Scientist: What surface does this antibody Fv cover on its target, a RidA family protein from an unclassified Streptomyces?

The target sequence is MERSTVNPWPWSVELGYSQGQLVRGQDRTLYCSGQGAMGEDGKPRHADDMGAQLALAVDNLEAVLEEAGMTLAHLVRLTVYTTDVDRLFEHYGVLAARLGAARVAPATTMLGVTRLALPELMVELEGTAVA

The starting VH and VL are VH: EVQLQESGPSLVKPSQTLSLTCSVTGDSLIIDFLSWIRKFPGNKLEYMGYIFYSGRTNYHPSLKSRISITRDTSKNQYYLQLNSVTTEDTATYYCARGFLEYWGQGTSVTVSS VL: DIVLTQSPATLSVTPGDSVSLSCRASQSVHYVLHWYQQKSHESPRLLIKYVSQSLSGIPSRFSGSGSGTDFTLSINSVETEDFGMYFCQQGFSTPRTFGGGTKLEIK

Backbone model:
């Protein structure tokens, strides 16, 4: 399996994502459900705490990847949904640190939304991984 | 290459407003924010606050009643106002951009009668 | 406020020595921890971002490690140009805060 970043312009690289991810010859593709700050009991955690929510959402995404025999390094696509874009950017380093440690720069979209399915949730991560 | 330069008065009297300008030249990041940091005598650094590319600001709670960070995107300039200064506001003031990858040279401000 | 405690306050070394500088946070900063160098009469310079991530133009002798609340900046084979102040900074919680600094000086 080969993957390469596609960056016609350099500016997204400093923000930790790629304009595109080109994949050739993958054996497995994992489509992850959106991951929010949910405990193992299925209840939301960290109400009104964007940083802690983002940290737990990344942990949950990683847990799904690990169950499938993958890591954050296998991410090719990431969509970030948030109820408050400015607060998310204030805590952006939580996501950037984890992706940077994995040396991965997925093709990323970040969107503000009116609300997530559970009203306590402020951020949700949707990943696609390949191996 | 991004370059930042602080400018403004080096001496301000107590109870006055400190006003500083950060001029930014060179290539800019699309998603970014501009921060003001100060270094007190004794080498203590304080993160005063920042302004996002959207125009939204975040201020240190201890300064929130006195601070204003604004910008003029047409001039690529950013402004710090700190009202009602005291001698405790004597410091070297820096602007910084990106995730603090680019810093200005700093400007020394003394608050004294 | 998250308090960052740096130790030692001063570290005296001979060029060629390898050293470690400690930064401890009062609570978890979730890897949003950065290291800066400030030499006399200069602005701070970012050395390491997000605990351990290198930057273009920074010598490879600088490296970072740690997690949660305990972080280390390592300098392998200190050079004369490395003497100065070193600060850690957390960007996880508002207000963003700096450590008190470690002075690296010639023995």

Colleague: Mainly a helical face, running from acidic D86 and E90 past F89 to the small residues G93, V94, A96 and A97. All structures and outcomes here are computed, not measured. Numbering is sequential along each chain; H: and L: mark the antibody's heavy and light chains, and target residues have no prefix.

Scientist: What does L:F92Y do?

Colleague: It ranks better than the start and is carried forward. This CDR-L3 ring still lies against G51 and V94, and now also hydrogen-bonds to the backbone of A52. The added hydroxyl probably anchors a ring that already fits.

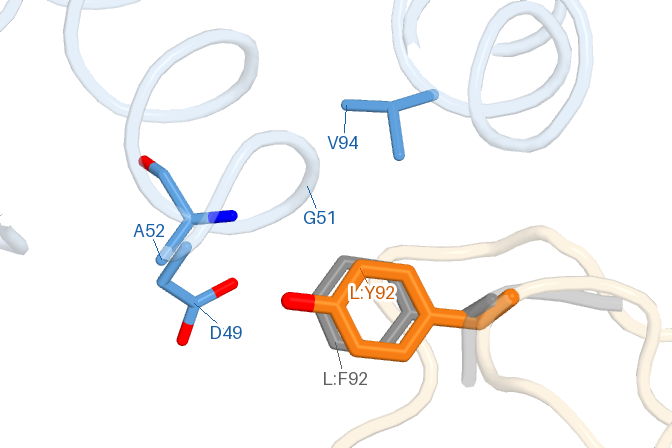
L:F92Y near D49, G51, A52 and V94, with the old side chain gray, the new one orange and target residues blue. The close-ups each come from a single predicted structure, whose polar contacts are dashed; the text counts only contacts that most of the models share.

Scientist: And L:T94S, nearby in that loop?

Colleague: The ranking is about the same, so it is left out. Although L:T94 hydrogen-bonds to E90 in the starting model, neither threonine nor serine makes a steady contact in this comparison.

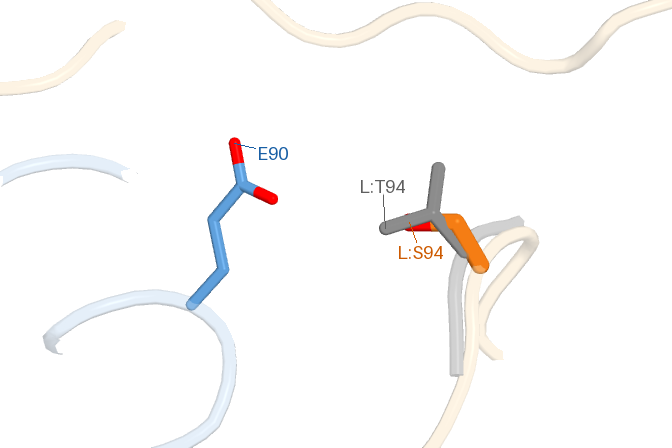
L:T94S beside E90.

Scientist: What about H:S54Y/H:R56K/L:T94S?

Colleague: Predicted affinity rises, and all three edits stay. In CDR-H2, H:Y54 keeps the serine's hydrogen bond to D86 and adds packing against D86 and F89. H:K56 forms a salt bridge with D86, where arginine paired with D84 and E90. L:S94 now hydrogen-bonds to E90, though H:Y50 stops doing so. The extra aromatic packing may help, but the credit belongs to the set.

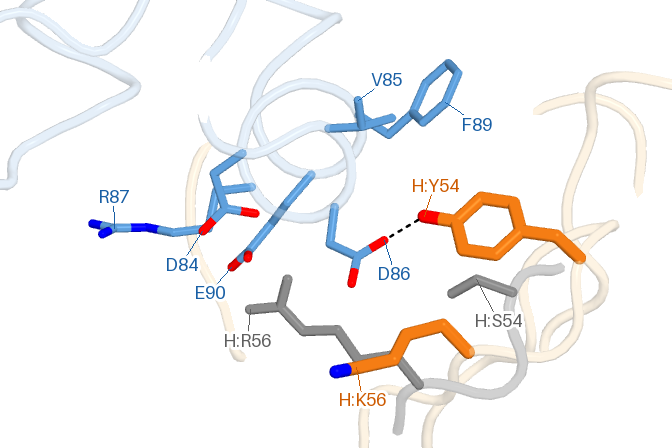
H:S54Y and H:R56K near D84, D86, F89 and E90.

Scientist: How does H:N58H/H:F99I fare?

Colleague: It ranks better and becomes the best design so far. H:N58 only grazes E90, whereas the histidine ring rests against it. Position H:99, in CDR-H3, has no steady target contact either way. Closer packing on E90 is a plausible cause, though neither edit is tested alone.

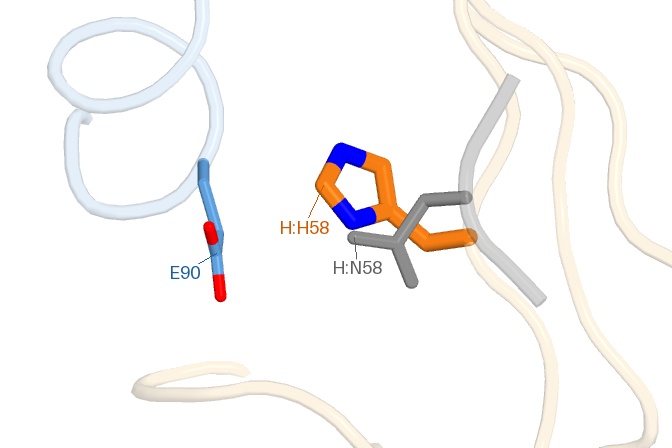
H:N58H beside E90.

Scientist: Does H:E101K/L:S52T change anything?

Colleague: The ranking hardly moves, and neither edit is kept. Neither the CDR-H3 charge reversal nor the CDR-L2 threonine creates a steady contact in this model, and the original residues have none to lose.

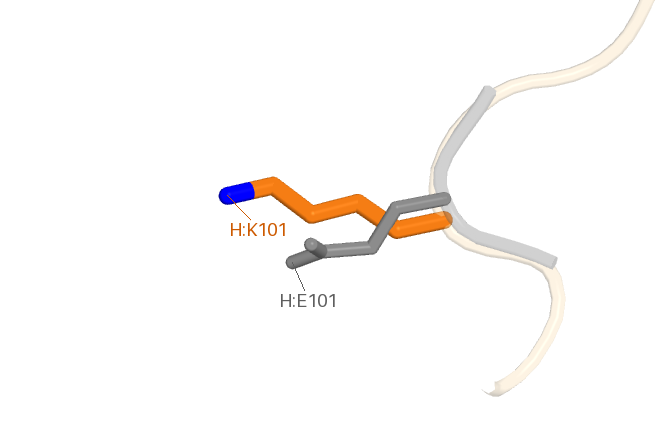
H:E101K, with no target residue close enough to draw.

Scientist: What happens with H:K56R/L:G91S?

Colleague: Predicted affinity falls, so the pair is dropped. Arginine packs against D86 and forms a salt bridge with it, while L:91 in CDR-L3 only brushes E90 before and after. Elsewhere, L:H30 loses touch with V94. Replacing glycine might disturb the light-chain loops, but contacts at the edited sites don't explain the fall.

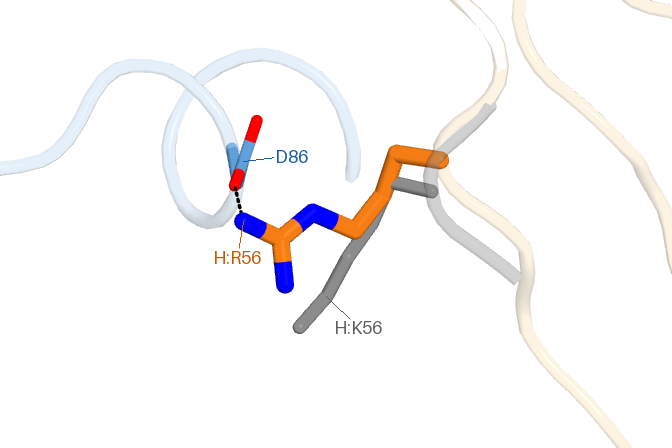
H:K56R beside D86.

Scientist: And H:S28P/H:I31F/H:E101K?

Colleague: This candidate ranks better, and all three edits are carried forward. In CDR-H1, H:P28 packs against W11, which the serine did not steadily reach. H:F31 covers W11 as well as the isoleucine's partner, L15. H:K101 now forms a salt bridge with E14, and H:Y102 gains a hydrogen bond to it. Rings suit this hydrophobic patch, and lysine suits the neighbouring acid. Since H:E101K made no contact earlier, its role probably depends on the CDR-H1 edits.

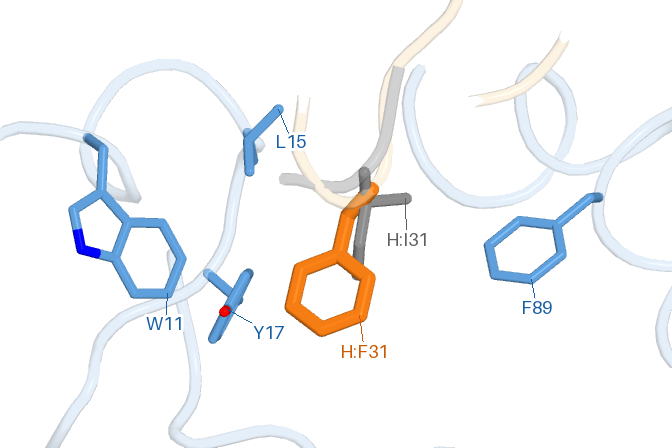
H:I31F near W11, L15, Y17 and F89.

Scientist: What comes of H:F52A/L:R96T?

Colleague: It ranks far worse and is discarded. H:F52 packs against F89, which alanine cannot reach, and threonine loses the faint touch of L:R96 on E90. Packing by H:H58, L:H30 and L:Y92 also suffers. Shrinking both side chains probably removes support for the middle of the interface.

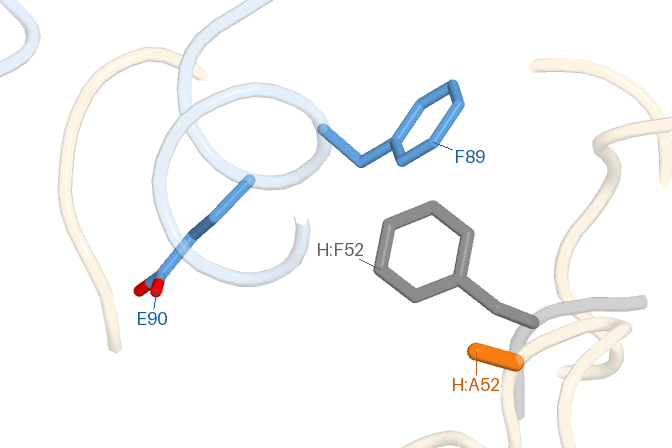
H:F52A near F89 and E90.

Scientist: How about H:F31L/H:D32P/H:Y53F?

Colleague: Predicted affinity falls, and the best design so far stands. H:L31 touches E14 instead of W11 and L15. H:P32 still meets L15, and H:F53 still meets F89. Losing the ring on the hydrophobic patch is the visible suspect, though proline could also strain the loop.

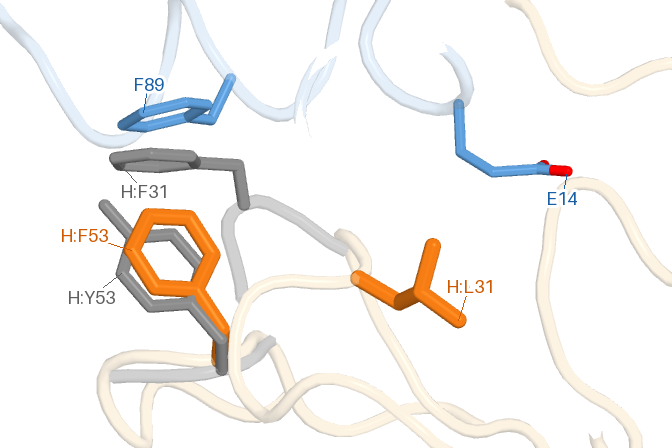
H:F31L and H:Y53F near E14 and F89, with the old binder laid onto the new pose.

Scientist: Where does H:F52M/H:Y53L/L:Y31F land?

Colleague: It ranks far worse, so none of it is kept. H:M52 still reaches F89, but H:L53 does not, and the unedited H:Y54 loses its hold on D86 and F89. L:31 in CDR-L1 just skims A97 with either ring. This suggests that the CDR-H2 aromatics position one another, which other hydrophobic side chains may not manage.

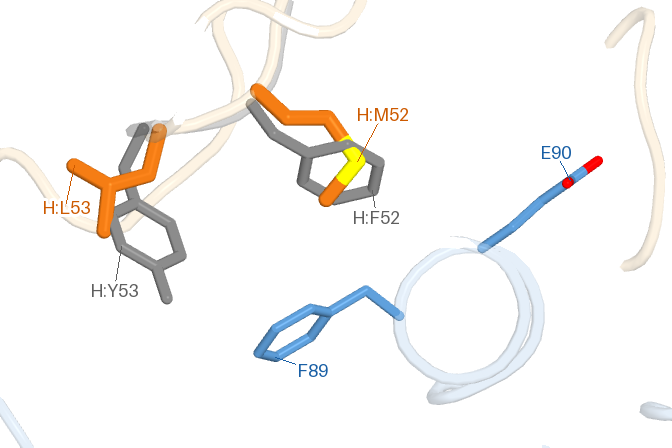
H:F52M and H:Y53L near F89 and E90.

Scientist: What does H:Y54S/H:L100M/L:Y92F give?

Colleague: A large fall in predicted affinity, and it is set aside. H:S54 keeps the hydrogen bond to D86 but loses the ring's packing, and the H:K56 salt bridge disappears. L:F92 gives up the bond to A52, undoing an edit that helped on its own. H:100 has no steady contact either way. Both tyrosine losses probably contribute.

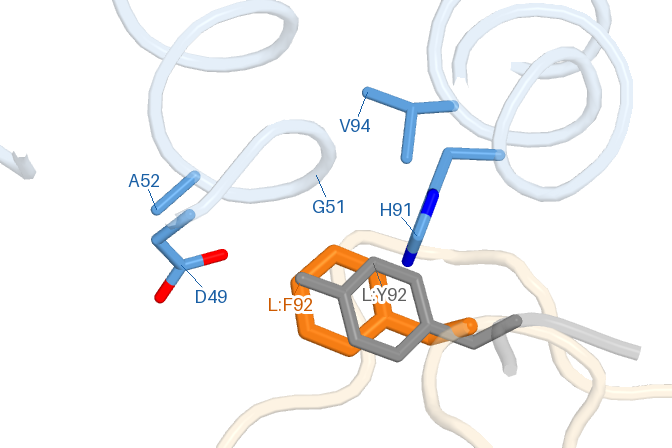
L:Y92F near D49, G51, A52, H91 and V94.

Scientist: And H:K56R/L:Y31K/L:Y92F?

Colleague: It ranks worse and is not kept. Arginine makes the same contacts with D86 as lysine, and L:K31 remains at the fringe of A97. L:F92 retains its packing but again lacks the bond to A52, while H:H58 slips off E90. The missing hydroxyl fits the earlier results; arginine's share is unclear.

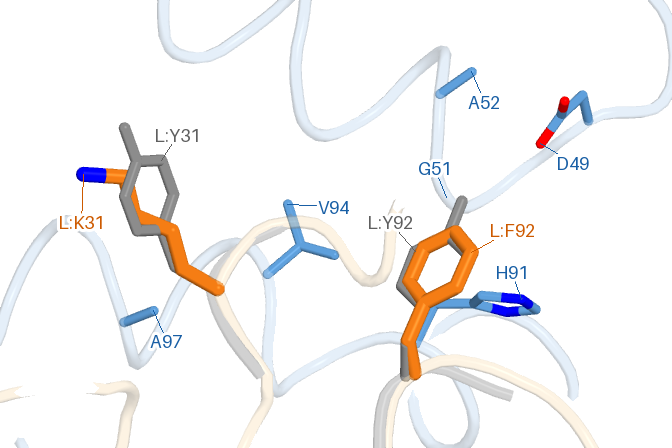
L:Y92F and L:Y31K near G51, A52, H91, V94 and A97.

Scientist: What is the outcome for H:Y53M/H:Y54F/H:Y102F?

Colleague: Predicted affinity falls sharply, and the edits are dropped. H:M53 stays against F89, but H:F54 loses steady contact with D86 and F89, and H:F102 loses the hydrogen bond to E14. Phenylalanine has no hydroxyl to offer these carboxylates, which likely accounts for part of the loss.

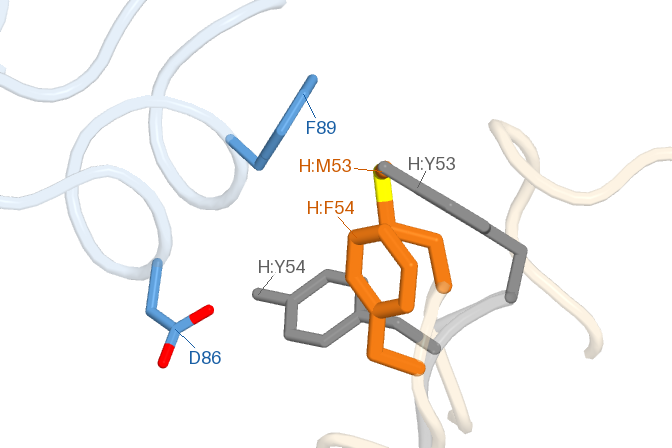
H:Y53M and H:Y54F near D86 and F89.

Scientist: How does H:Y54F/H:Y102R/L:Y50L compare?

Colleague: It ranks far worse than the best design so far, which stays. Here H:F54 keeps its packing but still cannot hydrogen-bond to D86. H:R102 makes no steady contact with E14, despite its complementary charge. In CDR-L2, L:L50 reaches A96 and A97 but no longer G93. A flat ring probably covers those small residues better, though the three effects can't be separated.

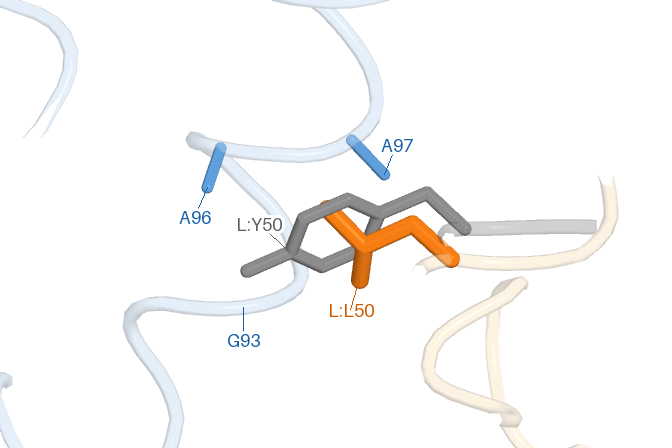
L:Y50L near G93, A96 and A97.

Scientist: What about H:P28Y/L:Q53W?

Colleague: Predicted affinity falls a long way, and neither edit is kept. H:Y28 loses the proline's packing against W11. L:W53 still touches G100 but lacks the glutamine's hydrogen bond to the backbone of A97. Larger rings apparently cannot replace these specific fits.

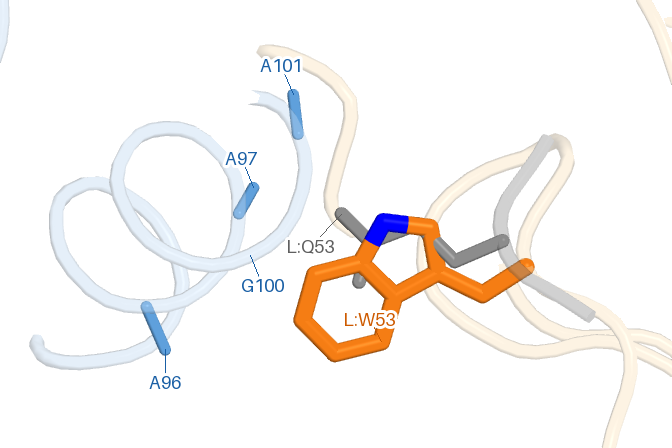
L:Q53W near A96, A97, G100 and A101.

Scientist: Which design is best overall?

Colleague: The one carrying H:S28P/H:I31F/H:S54Y/H:R56K/H:N58H/H:F99I/H:E101K/L:F92Y/L:T94S. It ranks far better than the start, and its predicted interface is confident.

Its sequences are VH: EVQLQESGPSLVKPSQTLSLTCSVTGDPLIFDFLSWIRKFPGNKLEYMGYIFYYGKTHYHPSLKSRISITRDTSKNQYYLQLNSVTTEDTATYYCARGILKYWGQGTSVTVSS VL: DIVLTQSPATLSVTPGDSVSLSCRASQSVHYVLHWYQQKSHESPRLLIKYVSQSLSGIPSRFSGSGSGTDFTLSINSVETEDFGMYFCQQGYSSPRTFGGGTKLEIK

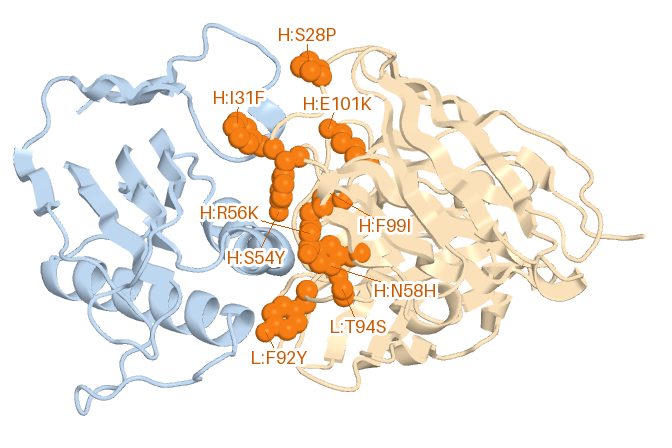
The final complex, with the target pale blue, the binder pale orange and side chains that differ from the start as orange spheres.

Scientist: So what does this target want from a binder?

Colleague: The predictions favor rings on its hydrophobic patches: H:P28 and H:F31 at W11 and L15, aromatics at H:52, H:53 and H:54 around F89, and L:Y50 over G93, A96 and A97. They favor polar partners for its acids: H:Y54 and H:K56 at D86, H:K101 and H:Y102 at E14, and H:H58 and L:S94 at E90. L:Y92 and L:Q53 supply hydrogen bonds to exposed backbone.

Most edits come in groups, so the evidence for an individual gain is clearest at L:Y92. The predictions argue against shrinking the CDR-H2 aromatics, removing tyrosine hydroxyls that have a partner, or adding bulk at the expense of an existing contact.